Engineer: The target is an OmpA family membrane protein from Desulfuromonas soudanensis.

Target sequence: MVEGHTDSVGPAAFNLQLSLIRAEKVRRTLIERYGVSAERVEARGFGESLPQADNSTPEGRQKNRRVLVRLLR

Starting minibinder sequence: MSIEERILDAINDLRDAVEKNGASDEARRKADELYVFLKENYKPSEKAIDYYDELLTAIDEFIIDPSLETAEEVKKAFKRVLKANQ

Predicted structure:
Amino acid sequence: MVEGHTDSVGPAAFNLQLSLIRAEKVRRTLIERYGVSAERVEARGFGESLPQADNSTPEGRQKNRRVLVRLLR
Amino acid sequence: MSIEERILDAINDLRDAVEKNGASDEARRKADELYVFLKENYKPSEKAIDYYDELLTAIDEFIIDPSLETAEEVKKAFKRVLKANQ
Repeated sequence: MVEGHTDSVGPAAFNLQLSLIRAEKVRRTLIERYGVSAERVEARGFGESLPQADNSTPEGRQKNRRVLVRLLR
Repeated sequence: MSIEERILDAINDLRDAVEKNGASDEARRKADELYVFLKENYKPSEKAIDYYDELLTAIDEFIIDPSLETAEEVKKAFKRVLKANQ
């Protein structure tokens, strides 16, 4: 699975939309450039819901703006 | 002045900060402030949303590596947002 995440700045609904857009771009790259089968990779957006760092600092916000690739099974 | 003019001025300030002081904390701070300002104040049209994401990504790349090259990529990305809104 490809997971998109954002910081907490701005509207939560828009951050959800951005996170999916970013995840889909990475998914497409995996399929088109690295030959991953489309049925083996999913894209999912989490918006700002799963912070890993402090959203009150620039450094924390940058860490929260991330795309993760998780192998299923 | 318009929001678009303010954004362009802030983007030019990124390049100017790099020219003056190189890859500095000031340049990174200006870029973080621009990122926050965009997300709080600028909502792209549905046609421009992919380019808007590219703009935000370019700003993050500048924060990672402040340079004239990454500053120019921010400016190019914003111009694509503007074109897509037309």

Analyst: Every structure and effect described here comes from a model's prediction, not from measurement.

Engineer: True or false: with Tyr35His, Glu40Arg and Asp53Glu, the binder no longer binds as well as the starting design.

Analyst: False; it is predicted to bind better and becomes the running best. In binder helix 3, Glu53 keeps aspartate's salt bridges to target Arg22 and Lys25 and its packing against Ile21 and Arg22. It also reaches target Leu18, as binder Tyr52 now does. In helix 2, His35 still lies against target Arg65 but loses tyrosine's hydrogen bond to Arg22, while Arg40 only grazes target Val9, where glutamate packed. The longer acid at 53 may help, but this variant cannot separate the three substitutions.

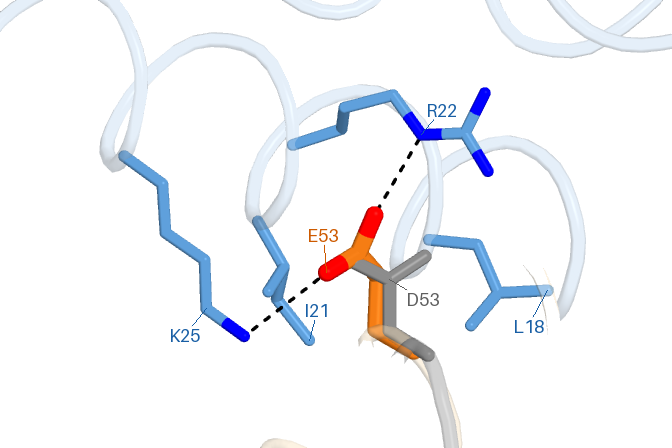
Asp53Glu with target Leu18, Ile21, Arg22 and Lys25, showing the old side chain in gray, the new in orange and target residues in blue. Here and below, any dashes link polar atoms that lie close in one sampled model; only those that persist from model to model count as bonds in the text.

Engineer: If Thr57Tyr were made, would binding suffer?

Analyst: No, predicted binding actually improves, and Tyr57 is carried forward. This helix 3 position trades a hydrogen bond to target Arg22 for packing against it, and binder Glu54 gains a salt bridge to that arginine and contact with target Lys25. The broad ring plausibly gives the arginine more surface to rest on.

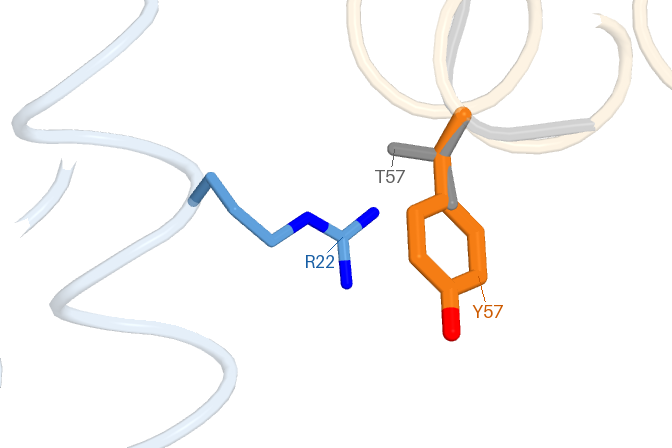
Thr57Tyr beside target Arg22.

Engineer: If we introduced Lys39Tyr, should we expect the binder to improve?

Analyst: No, expect a steep decline, so Lys39 stays. From helix 2, the lysine forms a salt bridge with target Asp7, hydrogen bonds to Asn15 and the Val9 backbone, and packs against Val9. Tyrosine cannot replace that charged amine, a likely reason for the loss, though the variant's placement is too uncertain to describe its contacts.

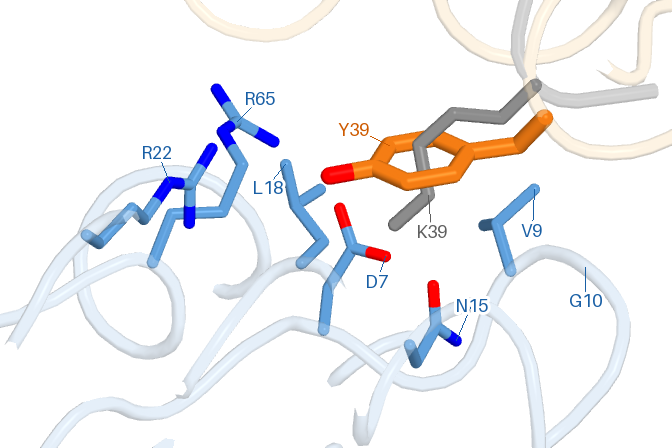
Lys39Tyr with target Asp7, Val9, Asn15 and nearby residues.

Engineer: What happens to binding when the binder carries Asp60Asn?

Analyst: Predicted binding stays about level, and the running best keeps Asp60. This helix 3 residue still touches target Arg65 but swaps their salt bridge for a hydrogen bond to target Gln62. Binder Asp32 picks up a salt bridge to that arginine, which may compensate.

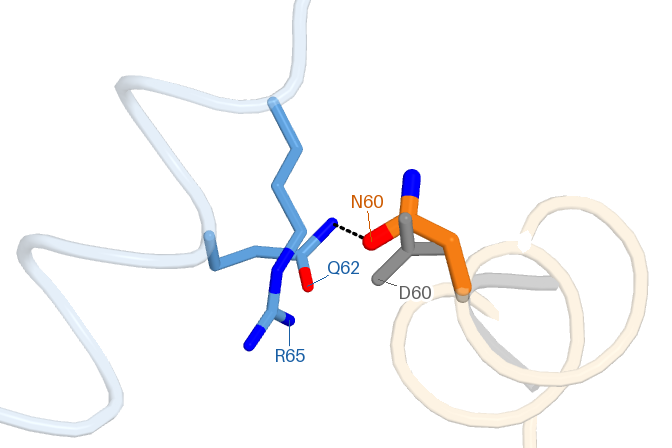
Asp60Asn with target Gln62 and Arg65.

Engineer: If the running best acquires Asp50Asn, which direction does binding move?

Analyst: Probably nowhere; the prediction is flat, and Asp50 remains. Both residues make a backbone hydrogen bond from helix 3 to target Lys25, which presumably needs no side-chain charge.

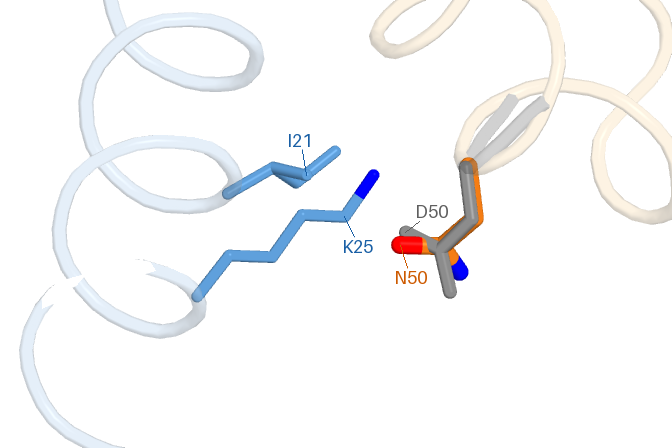
Asp50Asn with target Ile21 and Lys25.

Engineer: With Lys43Tyr, is binding tightened or loosened?

Analyst: Seemingly neither in the prediction, so it is not kept. Lys43, in the loop between binder helices 2 and 3, only brushes target Pro11 and Phe14. Tyrosine settles against both, but that extra contact apparently adds little.

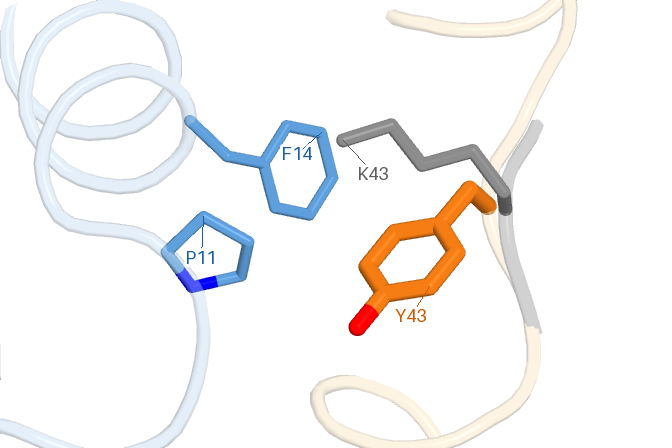
Lys43Tyr with target Pro11 and Phe14.

Engineer: True or false: with Glu53Asp, the binder no longer binds as well as the running best.

Analyst: True, it is predicted to bind far less well, and Glu53 stays. Aspartate holds on to target Arg22 but loses Leu18, Ile21 and Lys25. The binder shifts: its Asp32, His35 and Val36 lose packing against target Pro58, Arg65 and Val9, respectively. Binder His35 now meets target Val9, and binder Lys39 meets target Gly10 and Phe14. With charge unchanged, glutamate's extra length seems to matter. That probably depends on context, since aspartate does reach target Ile21 and Lys25 in the starting design.

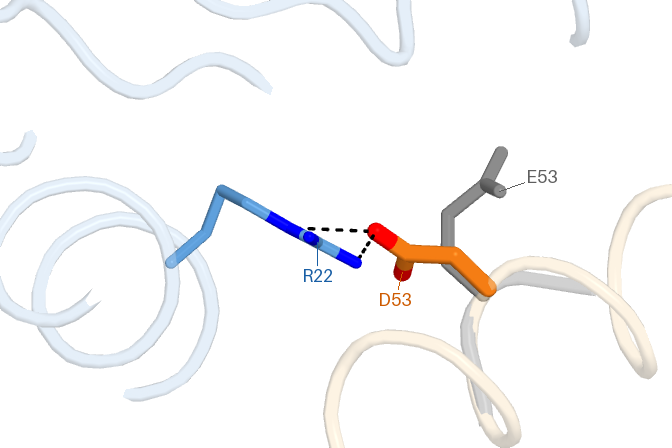
Glu53Asp beside target Arg22, with the old binder laid onto the new pose.

Engineer: If Asn85Glu were made, would binding suffer?

Analyst: No, it is expected to improve, and this variant becomes the running best. Position 85 lies in binder helix 4, where neither residue consistently touches the target, so the contacts do not explain the gain.

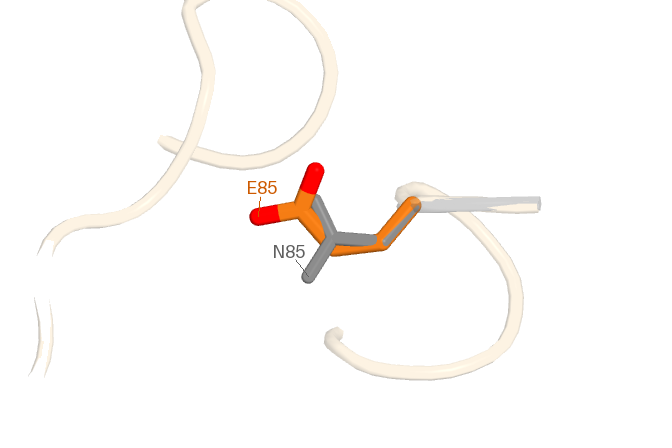
Asn85Glu, with no target residue close enough to be drawn.

Engineer: If we introduced Asp50Thr, Glu53Ile and Tyr57Phe together, should we expect improvement?

Analyst: No, expect a large decline; none is kept. Thr50 loses the backbone hydrogen bond to target Lys25. Ile53 gives up the salt bridges to target Arg22 and Lys25 and lies against Phe14, Gln17, Leu18 and Ile21. Phe57 keeps contact with target Arg22 and adds Leu18, Ile21 and Lys25. Elsewhere on the binder, Pro44 and Ile49 lose packing, Leu56 gains some, and Asp32 and Asp60 gain salt bridges. Nonpolar contact may be a poor substitute for Glu53's charge pairing, but no single substitution can be blamed.

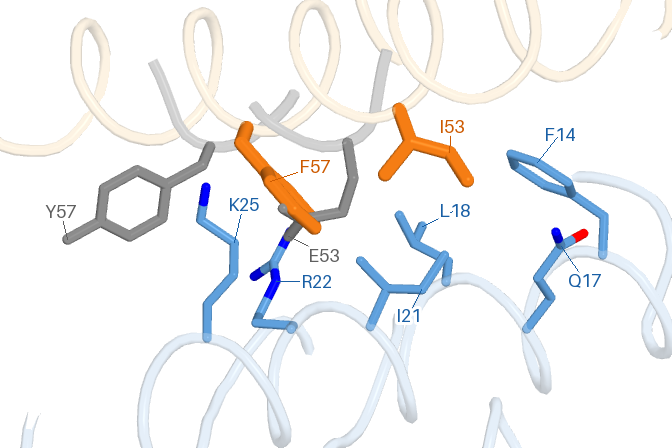
Glu53Ile and Tyr57Phe with target Phe14, Gln17, Leu18, Ile21, Arg22 and Lys25.

Engineer: What happens when the binder carries Lys39Glu, Glu53Leu and Tyr57Glu?

Analyst: Predicted binding deteriorates sharply, and the running best stands. Glu39 still touches target Val9 but loses lysine's hydrogen bonds and salt bridge, placing a negative charge beside target Asp7. Leu53 rests against target Ile21 and Arg22 without the former salt bridges. Glu57 replaces ring packing with a salt bridge to target Arg22, while binder Glu54 loses its own. Charge repulsion at 39 and lost pairing at 53 are both plausible causes.

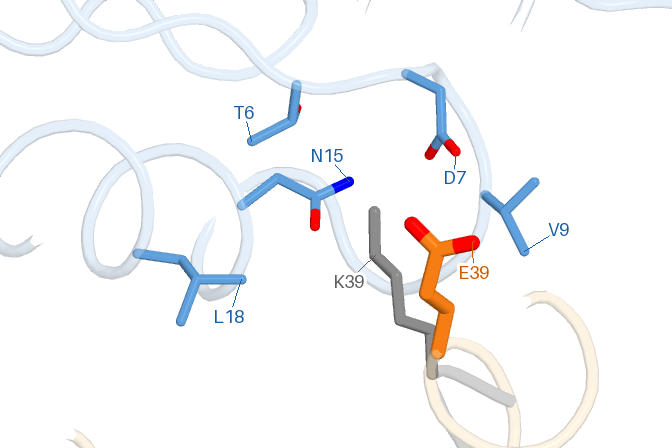
Lys39Glu with target Thr6, Asp7, Val9, Asn15 and Leu18.

Engineer: Suppose the running best, now carrying Glu85, acquires Lys39Tyr. Which way does binding move?

Analyst: Far downward, by the prediction, so Lys39 is retained. Again no reliable binding arrangement emerges, consistent with the binder depending on lysine's bonds to target Asp7, Val9 and Asn15.

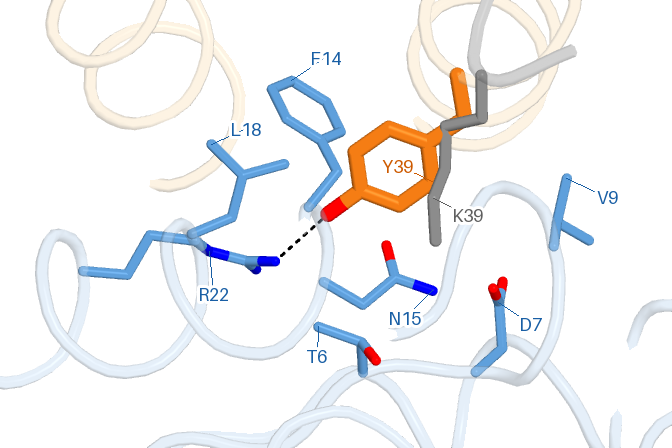
Lys39Tyr with target residues including Asp7, Val9, Phe14 and Asn15.

Engineer: With Asp50Asn in this same background, is binding tightened or loosened?

Analyst: Seemingly neither, as modelled, and Asp50 stays. The backbone hydrogen bond to target Lys25 again survives, suggesting that the charge is dispensable in this pose.

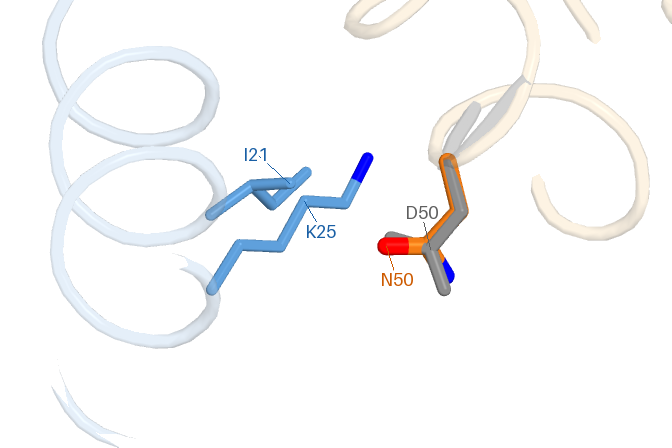
Asp50Asn beside target Ile21 and Lys25.

Engineer: True or false: with Lys43Arg, the binder falls behind the running best.

Analyst: False; it is predicted to bind about as well, and the running best is unchanged. Lys43 has no lasting target contact here, whereas arginine lies against target Pro11 and Phe14. As with tyrosine, covering those residues seems insufficient.

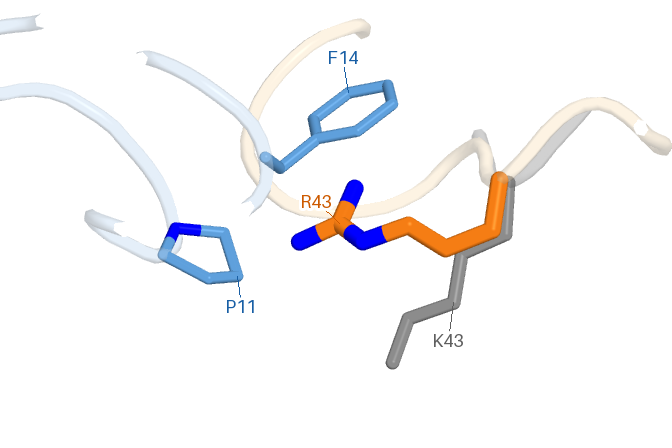
Lys43Arg with target Pro11 and Phe14.

Engineer: If Val36Ser and Lys43Leu were made, would binding suffer?

Analyst: No, computed binding improves, and both are carried forward. Where lysine had no stable partner, Leu43 nestles against Phe14, Gln17, Leu18 and Ile21, a largely hydrophobic face of a target helix. Ser36, in binder helix 2, only skims target Val9, where valine packed.

The pose also shifts. Binder His35 leaves target Arg65 to touch Val9 and hydrogen bond with Asp7, and binder Lys39 adds contact with target Phe14. Binder Asp32 and Arg40 lose packing against target Pro58 and Val9, respectively. Burying leucine is an appealing explanation, but Ser36 may contribute too.

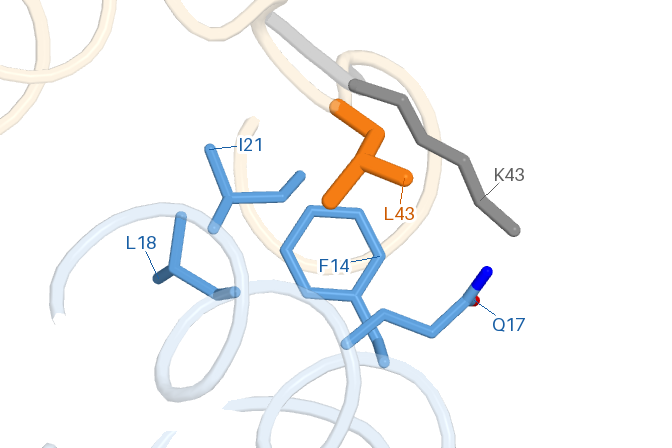
Lys43Leu with target Phe14, Gln17, Leu18 and Ile21, with the old binder laid onto the new pose.

Engineer: If we introduced Leu43Val, should we expect improvement?

Analyst: No, expect a large drop, so Leu43 remains. Valine keeps target Phe14 but loses Gln17, Leu18 and Ile21. It is shorter and branches closer to the backbone, so reach and shape appear to matter alongside hydrophobicity.

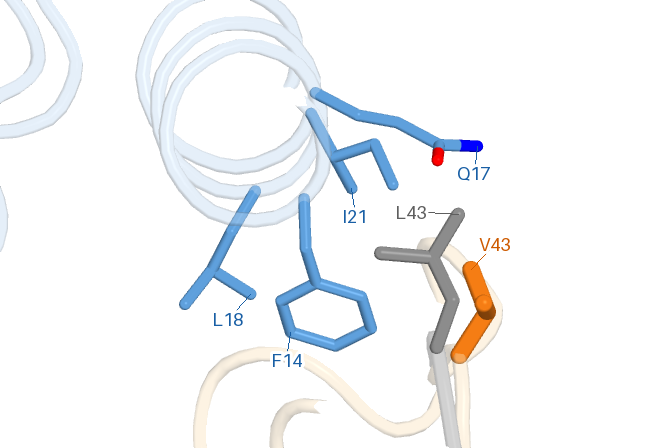
Leu43Val with target Phe14, Gln17, Leu18 and Ile21.

Engineer: What happens when the binder carries Lys39Tyr and Tyr57Thr?

Analyst: Modelled binding deteriorates greatly, and neither is kept. In the running best, Lys39 bonds to target Asp7, Val9 and Asn15 and packs against Val9, Phe14 and Leu18. Binder Tyr57 now lies against target Gln62, with a backbone hydrogen bond to it. The variant cannot be placed reliably, so its contacts are unknown. Earlier results suggest Lys39Tyr could account for the decline alone, leaving Thr57's effect unclear.

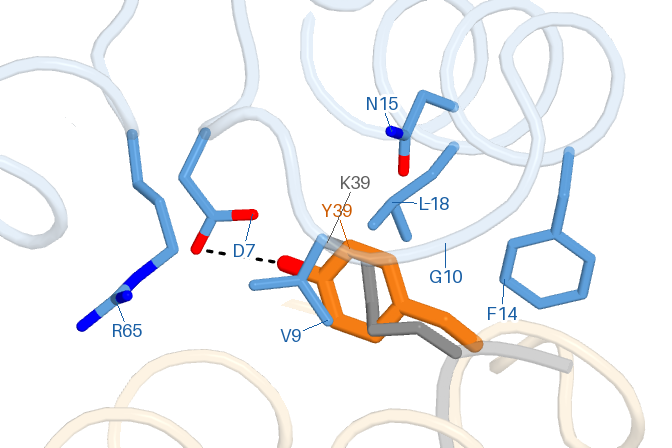
Lys39Tyr with target residues including Asp7, Val9, Phe14, Asn15 and Leu18.

Engineer: Which design is best overall?

Analyst: The one carrying Tyr35His, Val36Ser, Glu40Arg, Lys43Leu, Asp53Glu, Thr57Tyr and Asn85Glu. It is predicted to bind far better than the start, with a confidently modelled interface.

Final sequence: MSIEERILDAINDLRDAVEKNGASDEARRKADELHSFLKRNYLPSEKAIDYYEELLYAIDEFIIDPSLETAEEVKKAFKRVLKAEQ

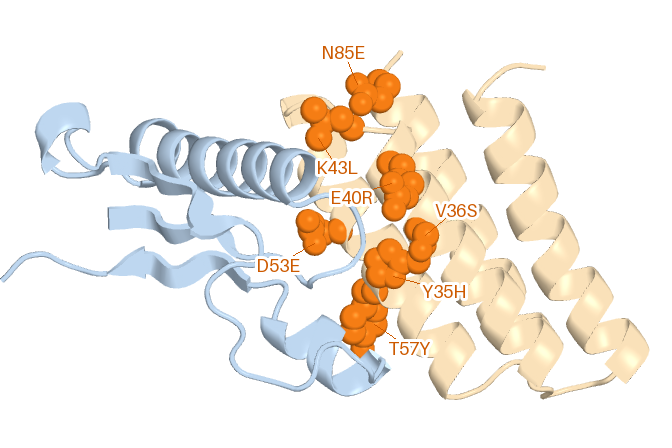
The whole final complex, with the target in pale blue, the binder in pale orange and side chains that differ from the start as orange spheres.

Engineer: What does this target want from a binder?

Analyst: The predictions favor three side chains most clearly. At binder position 39, lysine pairs with target Asp7 and donates hydrogen bonds to Asn15 and the Val9 backbone. At 43, leucine spans the nonpolar patch of target Phe14, Leu18 and Ile21. At 53, glutamate offers a long acidic side chain to target Arg22, its remaining partner in the final pose.

Around these, binder Asp32, Glu46, Asp50 and Asp60 pair with the target's basic residues, binder Ile49 and Tyr52 cover target Leu18, and binder Ile63 and Ile64 cover target Pro58. Tyrosine is favored over threonine at 57, though that comparison is isolated only in an earlier pose. Glutamate is favored at 85 for no evident structural reason. Positions 50 and 60 tolerate asparagine before the pose shifts, but both make new salt bridges afterward.

The predictions argue against tyrosine at 39 and against shortening Leu43 to valine or Glu53 to aspartate. Less certainly, because they appear only alongside other substitutions, an acid at 39 and a nonpolar residue at 53 are also best avoided.